The starting design was a 77-residue minibinder set against a NUDIX domain-containing protein from Flavobacteriaceae, whose sequence here may be one domain of the whole. All structures and outcomes below reflect how a structure prediction model saw the interface, and none was measured at the bench.

Target sequence: MQTKKYIRKSKLLAIKDSDILVLEKNKNSKRYVLAGGFLKKGESPEQALVREVQEETGVNLIAGDVKYYSSSMIIGKKKEEIRYYYLLLNNNLEFSNMEPQNFKSVKWVKWTKAMKYLNKHDKNTVERFYNHKI

Starting design: MRRFRFEFPLPDGRTIEVEITVTDNDDNGLVVIRVRMILSDPDGGVISEVNVFMYYYADLYDAEYLRDFFRVAADAL

Predicted starting complex, target first:
Amino acid sequence: MQTKKYIRKSKLLAIKDSDILVLEKNKNSKRYVLAGGFLKKGESPEQALVREVQEETGVNLIAGDVKYYSSSMIIGKKKEEIRYYYLLLNNNLEFSNMEPQNFKSVKWVKWTKAMKYLNKHDKNTVERFYNHKI
Amino acid sequence: MRRFRFEFPLPDGRTIEVEITVTDNDDNGLVVIRVRMILSDPDGGVISEVNVFMYYYADLYDAEYLRDFFRVAADAL
């Protein structure tokens, strides 16, 4: 049986009251992404999350820090993708910009303002969280 | 929008609730399917909750996507 091959990404939805953690892309047009990235072969979604957050921000998440929130499976004309979203609530962690070649900044932004610059699916996930919809 | 609900009592008294929502939603033929699965203990306490969304255009549909979609949900439960 032939199994479809998906691009798989893990994403951190870090919450501090009405603020979410975003990384501003190092591009001329303003774009935000959530911390995270592609799964490597053999990685679980949680393992990829922990690795990418450490690489991008210097924060070392442990198993009890995050909770699985939701997944989005996206079937487009060019790619098939699965995004795994994890919540980080009530934290005192200090996130730094450890990849200045890729990001202008790592910062806390009010979710309603941040959504203007997030891609459609990350935006939808943020909106569902704050509107208590799933 | 179409909504389907199923409930599966387990022999040990736990319950799995499944809700599937299908939305036919825009001019471009985008379809969104949500599966919500809730595993509850016998007293009604939530042990696990899973939400998975699939976004696809109807003309790109392949039954293998649907199989993989439910596998993603089951793996997370």

The binder's fourth strand lay alongside a strand of the target, with N51, F53 and Y55 pairing their backbones with target S71, M73 and I75. On one side, binder F53 and Y55 reached the target helix carrying H121 and R128, while binder R34, N51 and F53 touched target I134. On the other, binder M54, Y65 and F69 gathered around target M73. Binder D62, E64, Y65 and D68 met the target's N-terminal stretch around K4 and Y6. Each candidate was built on the best design so far, the baseline, and compared with it.

The first candidate combined F4→Y, M54→V and E64→A, and its predicted affinity was lower. Binder position 4, in the first strand, had no steady target contact either way. Valine at 54 kept target M73 but lost I75, and alanine at 64, in the helix, gave up hydrogen bonds to the backbone of target T3 and K4. Either loss could have mattered, and the starting design remained the baseline.

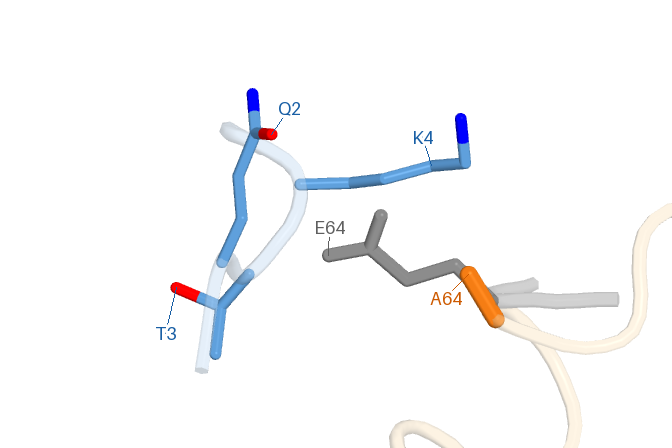
E64→A near target Q2, T3 and K4, with the old side chain gray, the new one orange and target residues blue, as in all close-ups. Throughout, dashed lines are the polar contacts of just the one model drawn; the text goes by what most predictions agree on, which may be fewer bonds.

N51→E, on the pairing strand, was predicted to be advantageous. Asparagine had paired with the backbone of target S71 and rested against I134, whereas glutamate made a backbone hydrogen bond to target S70. That exchange does not obviously explain a gain. A negative charge may have suited the neighborhood of target R128 and K133, although no salt bridge appeared. This candidate became the baseline.

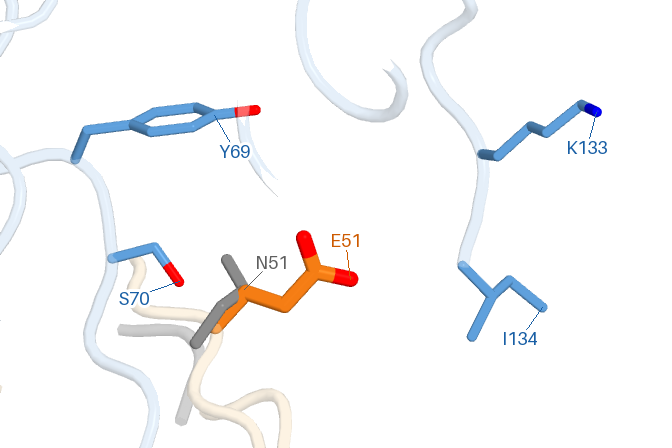
N51→E beside target Y69, S70, K133 and I134.

E51→K reversed the charge at that position and was predicted to be very damaging. Where glutamate had bonded to target S70, lysine left the binder without a reliable placement. Repulsion from the target's nearby basic residues was a plausible cause, and E51 stayed.

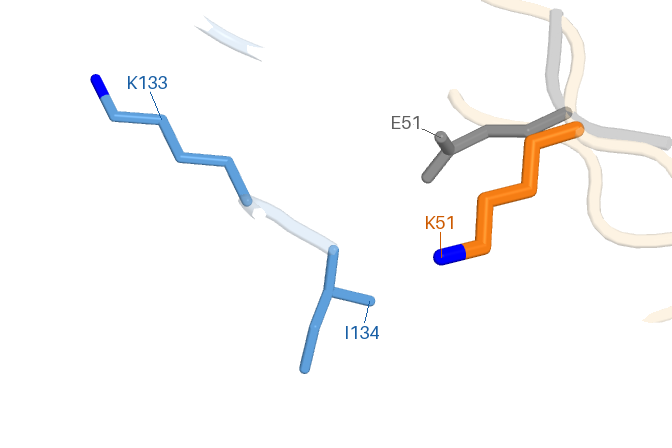
E51→K with target K133 and I134.

With R34→H, in the third strand, predicted affinity was much lower, and the complex could not be modelled with confidence. Binder R34 no longer had a steady target contact in the baseline, so the contacts did not account for this result. The arginine was kept.

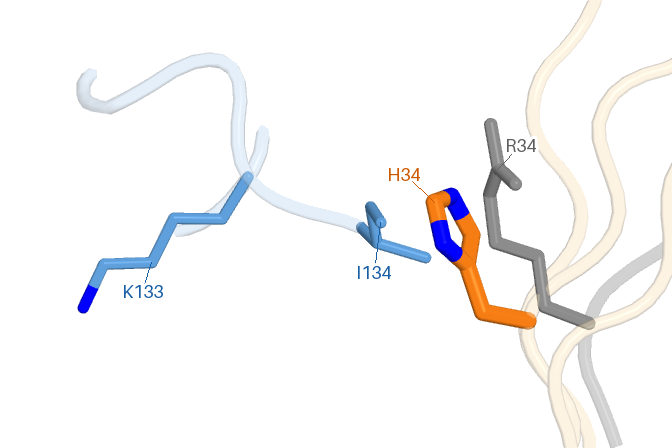
R34→H near target K133 and I134, with the variant laid onto the baseline's pose.

The helix edit F69→L was predicted to be tolerated. Leucine lay against target M73 as phenylalanine had, suggesting that this hydrophobic contact did not need a ring. Binder M54 picked up target I75 while binder Y65 let go of target M73. With no net gain, the edit was not carried forward.

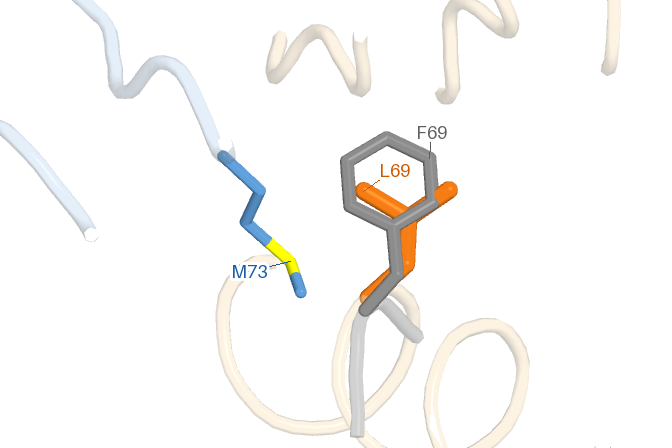
F69→L next to target M73.

Together, Y57→F, D62→E and D68→I were expected to hurt badly, and no dependable pose emerged. In the baseline, binder Y57 had only grazed target I75, but D62 had formed a salt bridge with target K4 and D68 a hydrogen bond with target Y6. Isoleucine cannot make that side-chain bond, and a longer acid might have fitted the lysine less well. The blame could not be divided, and all three edits were dropped.

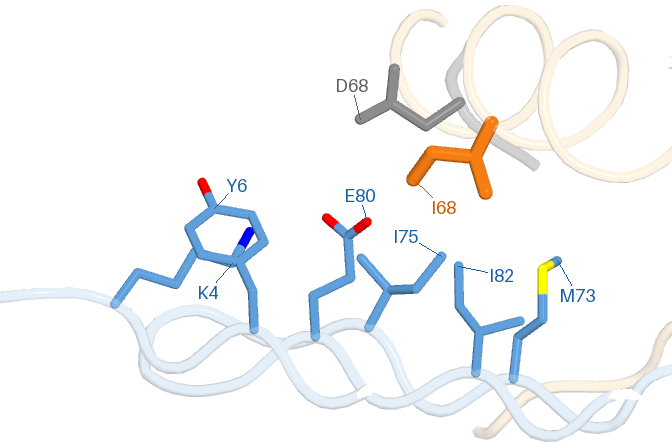
D68→I among target K4, Y6, M73, I75, E80 and I82.

Y55→V was predicted to destabilize the complex severely. Besides pairing with the backbone of target M73 and I75, the tyrosine had lain against target S72 and H121 and hydrogen-bonded to R128. With valine, the binder found no convincing position. Valine suits strands well, so the likelier problem was the loss of a long aromatic side chain that reached the target helix. Y55 was retained.

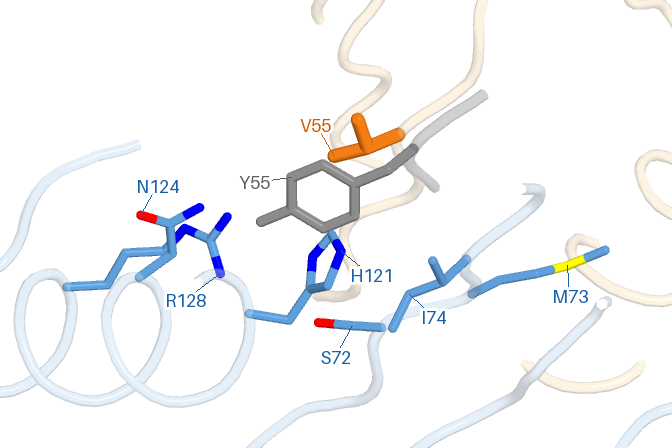
Y55→V near target S72, H121, N124 and R128, with the variant superposed on the baseline's pose.

For L30→A, Y55→H and Y57→A in combination, predicted affinity fell sharply and the binder's placement became uncertain. Binder L30 and Y57 had merely brushed target K120 and I75, respectively, while Y55 had been deeply engaged. Histidine's shorter reach was a reasonable suspect, though the alanines could also have weakened the binder's own sheet. The baseline stood.

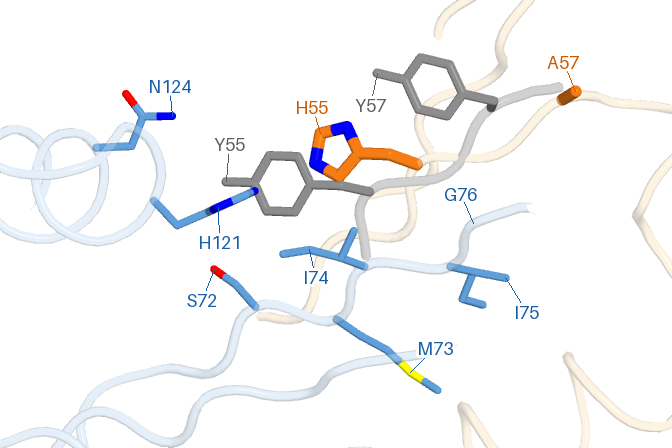
Y55→H and Y57→A alongside target S72 to G76, H121 and N124.

The next candidate carried F53→M, L60→F and D68→M, a set predicted to be tolerated. Methionine at 53 preserved the strand pairing and the contact with target R128. Phenylalanine at 60 lost the leucine's hold on target G76 and K77, while methionine at 68 traded a hydrogen bond for packing against target Y6, M73 and I82. Target R128 exchanged its hydrogen bond with binder Y55 for a salt bridge with binder E51, and binder Y57 paired with target I75. Gains and losses may have cancelled, and the set was not adopted.

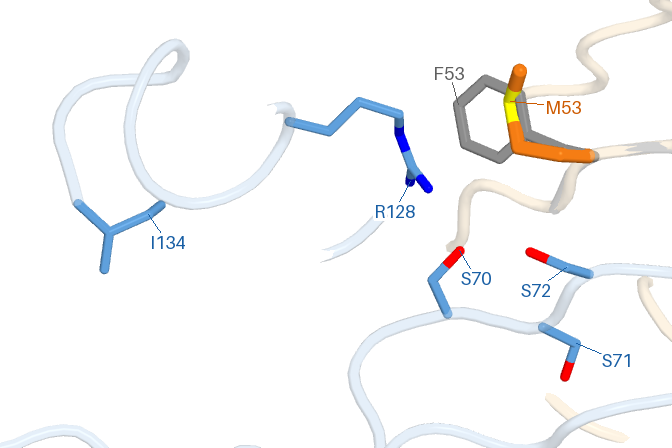
F53→M with target S70, S71, S72, R128 and I134.

A76→M, at the end of the binder's helix, left predicted affinity essentially unchanged. Alanine had touched target Y68, and methionine reached target Y84 as well. Binder E51 also moved its backbone bonding from target S70 to Y68 and S71. There was apparently room for a flexible side chain but little reward for it, so A76 stayed.

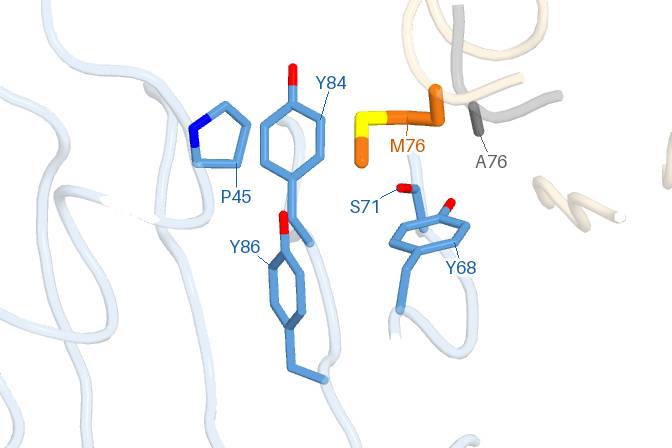
A76→M near target P45, Y68, Y84 and Y86.

F69→W was expected to hurt. Tryptophan still met target M73, but binder Y65 lost that contact and binder E51 switched from target S70 to S71. Y65 had lost the same contact with the tolerated leucine, so that alone was no explanation. The larger ring may have crowded the binder's helix against its sheet, and phenylalanine was kept.

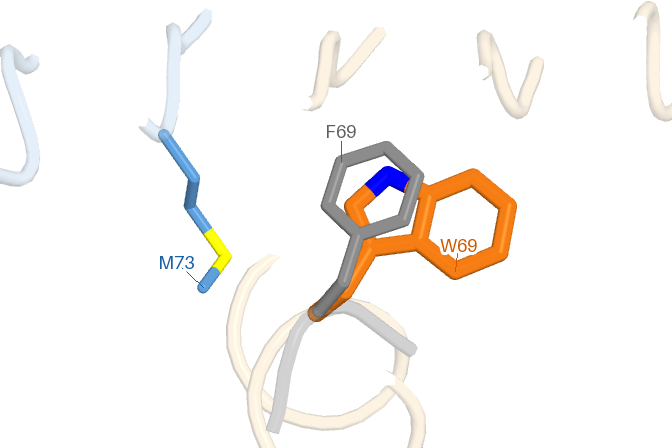
F69→W against target M73.

Combining R34→V, E51→N and F53→L gave a much lower predicted affinity. Valine at 34 came only lightly against target R128. Asparagine at 51 hydrogen-bonded to target Y68, S71 and R128, and leucine at 53 kept the phenylalanine's contacts, but binder Y55 lost its bond to target R128. The added contacts gave no sign of the drop. This discarded candidate had undone the earlier gain at 51 and again removed R34, and both may have contributed.

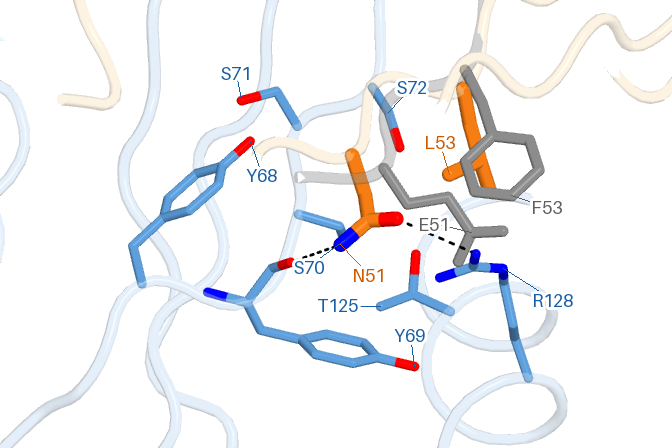
F53→L and E51→N facing target Y68 to S72, T125 and R128.

L30→I, in the third strand, was predicted to be neutral. Either side chain only skimmed target K120, as might be expected of a conservative swap at the rim. Elsewhere, binder Y57 gained target K77, binder V72 gained target I82, and binder L60 lost target G76. The baseline did not change.

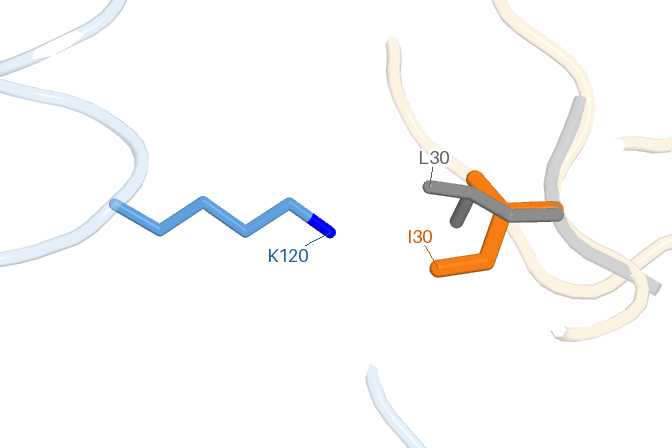
L30→I beside target K120.

E51→D, F53→A and Y56→K, all on the pairing strand, were predicted to be highly damaging, and no trustworthy pose remained. The edits shortened the acid at 51, removed the ring that had rested on target R128, and put a charge where tyrosine had covered target I75. Lost hydrophobic packing was a plausible cause, but no edit was isolated and none was kept.

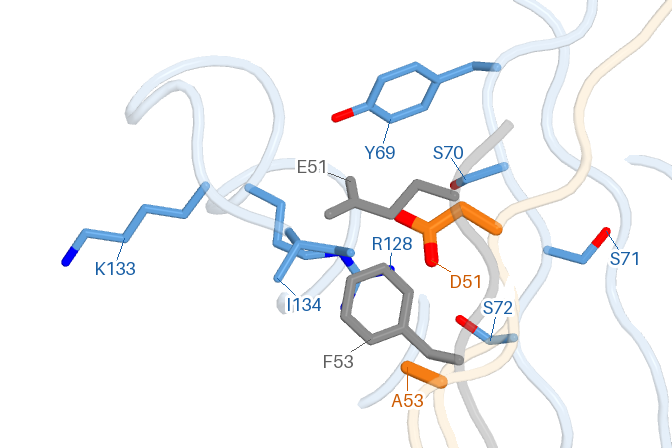
F53→A and E51→D near target S70, S71, S72, R128, K133 and I134.

A76→V was predicted to destabilize the complex. Like methionine, valine added target Y84 to the alanine's contact with Y68, but here the binder shifted. Binder V50 came away from target Y68, and the salt bridge between binder D62 and target K4 broke. A side chain that branches close to the backbone is less adaptable than methionine and less suited to a helix, which may explain the difference. Alanine remained.

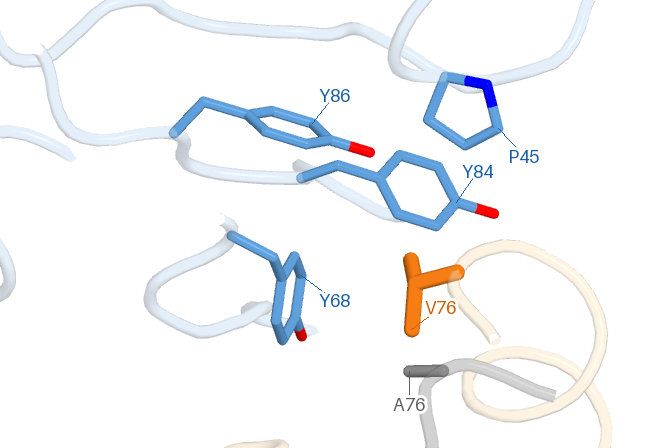
A76→V near target P45, Y68, Y84 and Y86, with the old binder laid onto the new pose.

A candidate with E51→S, Y55→T and D68→I had far lower predicted affinity. Serine at 51 made only faint contact with target Y68 to S71. Threonine at 55 kept the backbone pairing but lost target S72, H121 and R128, and isoleucine at 68 packed against target Y6 and M73 without the former hydrogen bond. The set was rejected, and it suggested that strand pairing was insufficient without the supporting side chains.

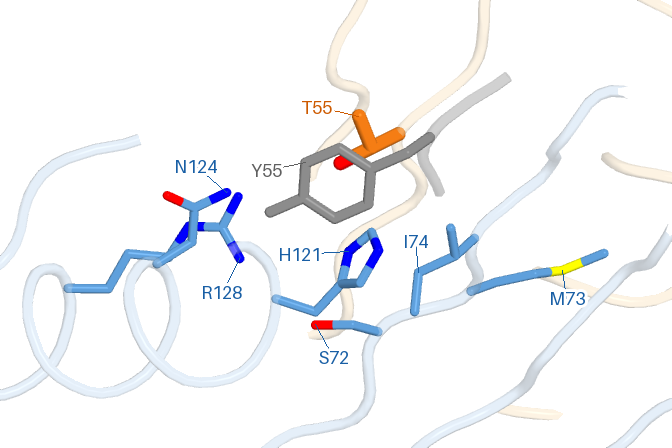
Y55→T with target S72, M73, I74, H121, N124 and R128.

On its own, M54→V was expected to hurt considerably. Valine still touched target M73, and binder V52 joined it there, but binder Y65 lost that residue and binder E51 shifted its backbone bonds. The long, flexible methionine probably filled the space around target M73 better, and it was kept. This edit may also have contributed to the first candidate's decline, although the baseline then was different.

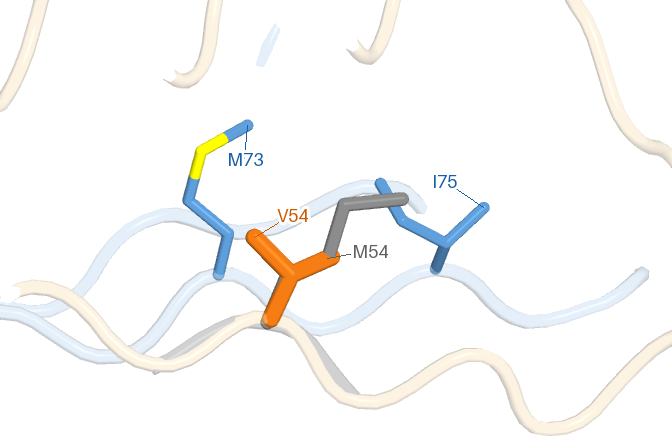
M54→V next to target M73 and I75.

With N28→E, L30→I and L60→K, predicted affinity was higher. Binder position 28, in a loop, had no steady target contact before or after, and position 30 still only grazed target K120. Leucine at 60 had rested on target G76 and K77, whereas lysine lay along K77 and hydrogen-bonded to its backbone. Binder Y57 also gained target K77. The new bond was a plausible source of the gain, since L30→I alone had been neutral, but the effect of the added charge at 28 could not be separated. All three edits entered the baseline.

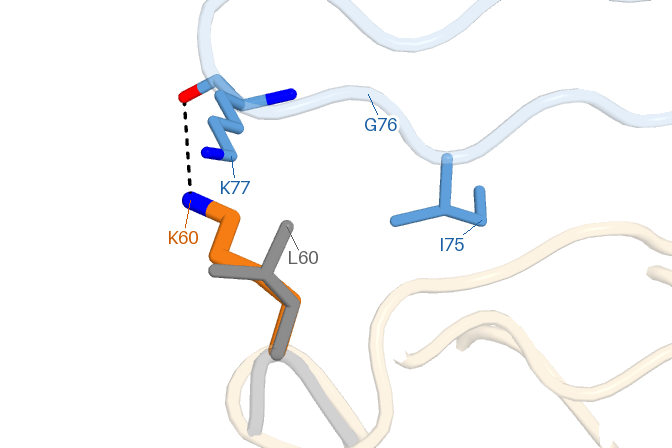
L60→K beside target I75, G76 and K77.

That candidate was the best overall. It differed from the start by N28→E, L30→I, N51→E and L60→K, with a higher predicted affinity and a confidently modelled interface.

Final design: MRRFRFEFPLPDGRTIEVEITVTDNDDEGIVVIRVRMILSDPDGGVISEVEVFMYYYADKYDAEYLRDFFRVAADAL

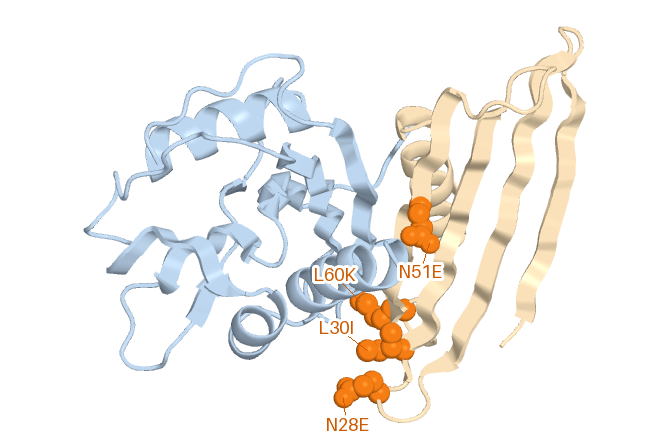
The final complex, with the target pale blue, the binder pale orange and the side chains that differ from the start as orange spheres.

For this target, the predictions favored a binder strand paired with target S71, M73 and I75 and backed by substantial side chains. They favored tyrosine at binder position 55, reaching target H121 and R128, methionine at 54 against target M73, and glutamate at 51. Position 53 carried phenylalanine against target R128, with methionine tolerated in one combination. In the binder's helix, phenylalanine or leucine suited position 69, and alanine or methionine suited 76. The best design also kept binder D62, Y65 and D68 against target K4, E80 and Y6, and offered a hydrogen bond from lysine at 60 to the backbone of target K77, though none of these was tested alone.

The predictions disfavored lysine at binder position 51, valine at 54, 55 or 76, and tryptophan at 69. Every candidate that replaced binder Y55 or R34 fared much worse, even though the arginine had no steady target contact in those baselines. Simply adding contacts, as the edits at 76 did, was not enough to raise predicted affinity.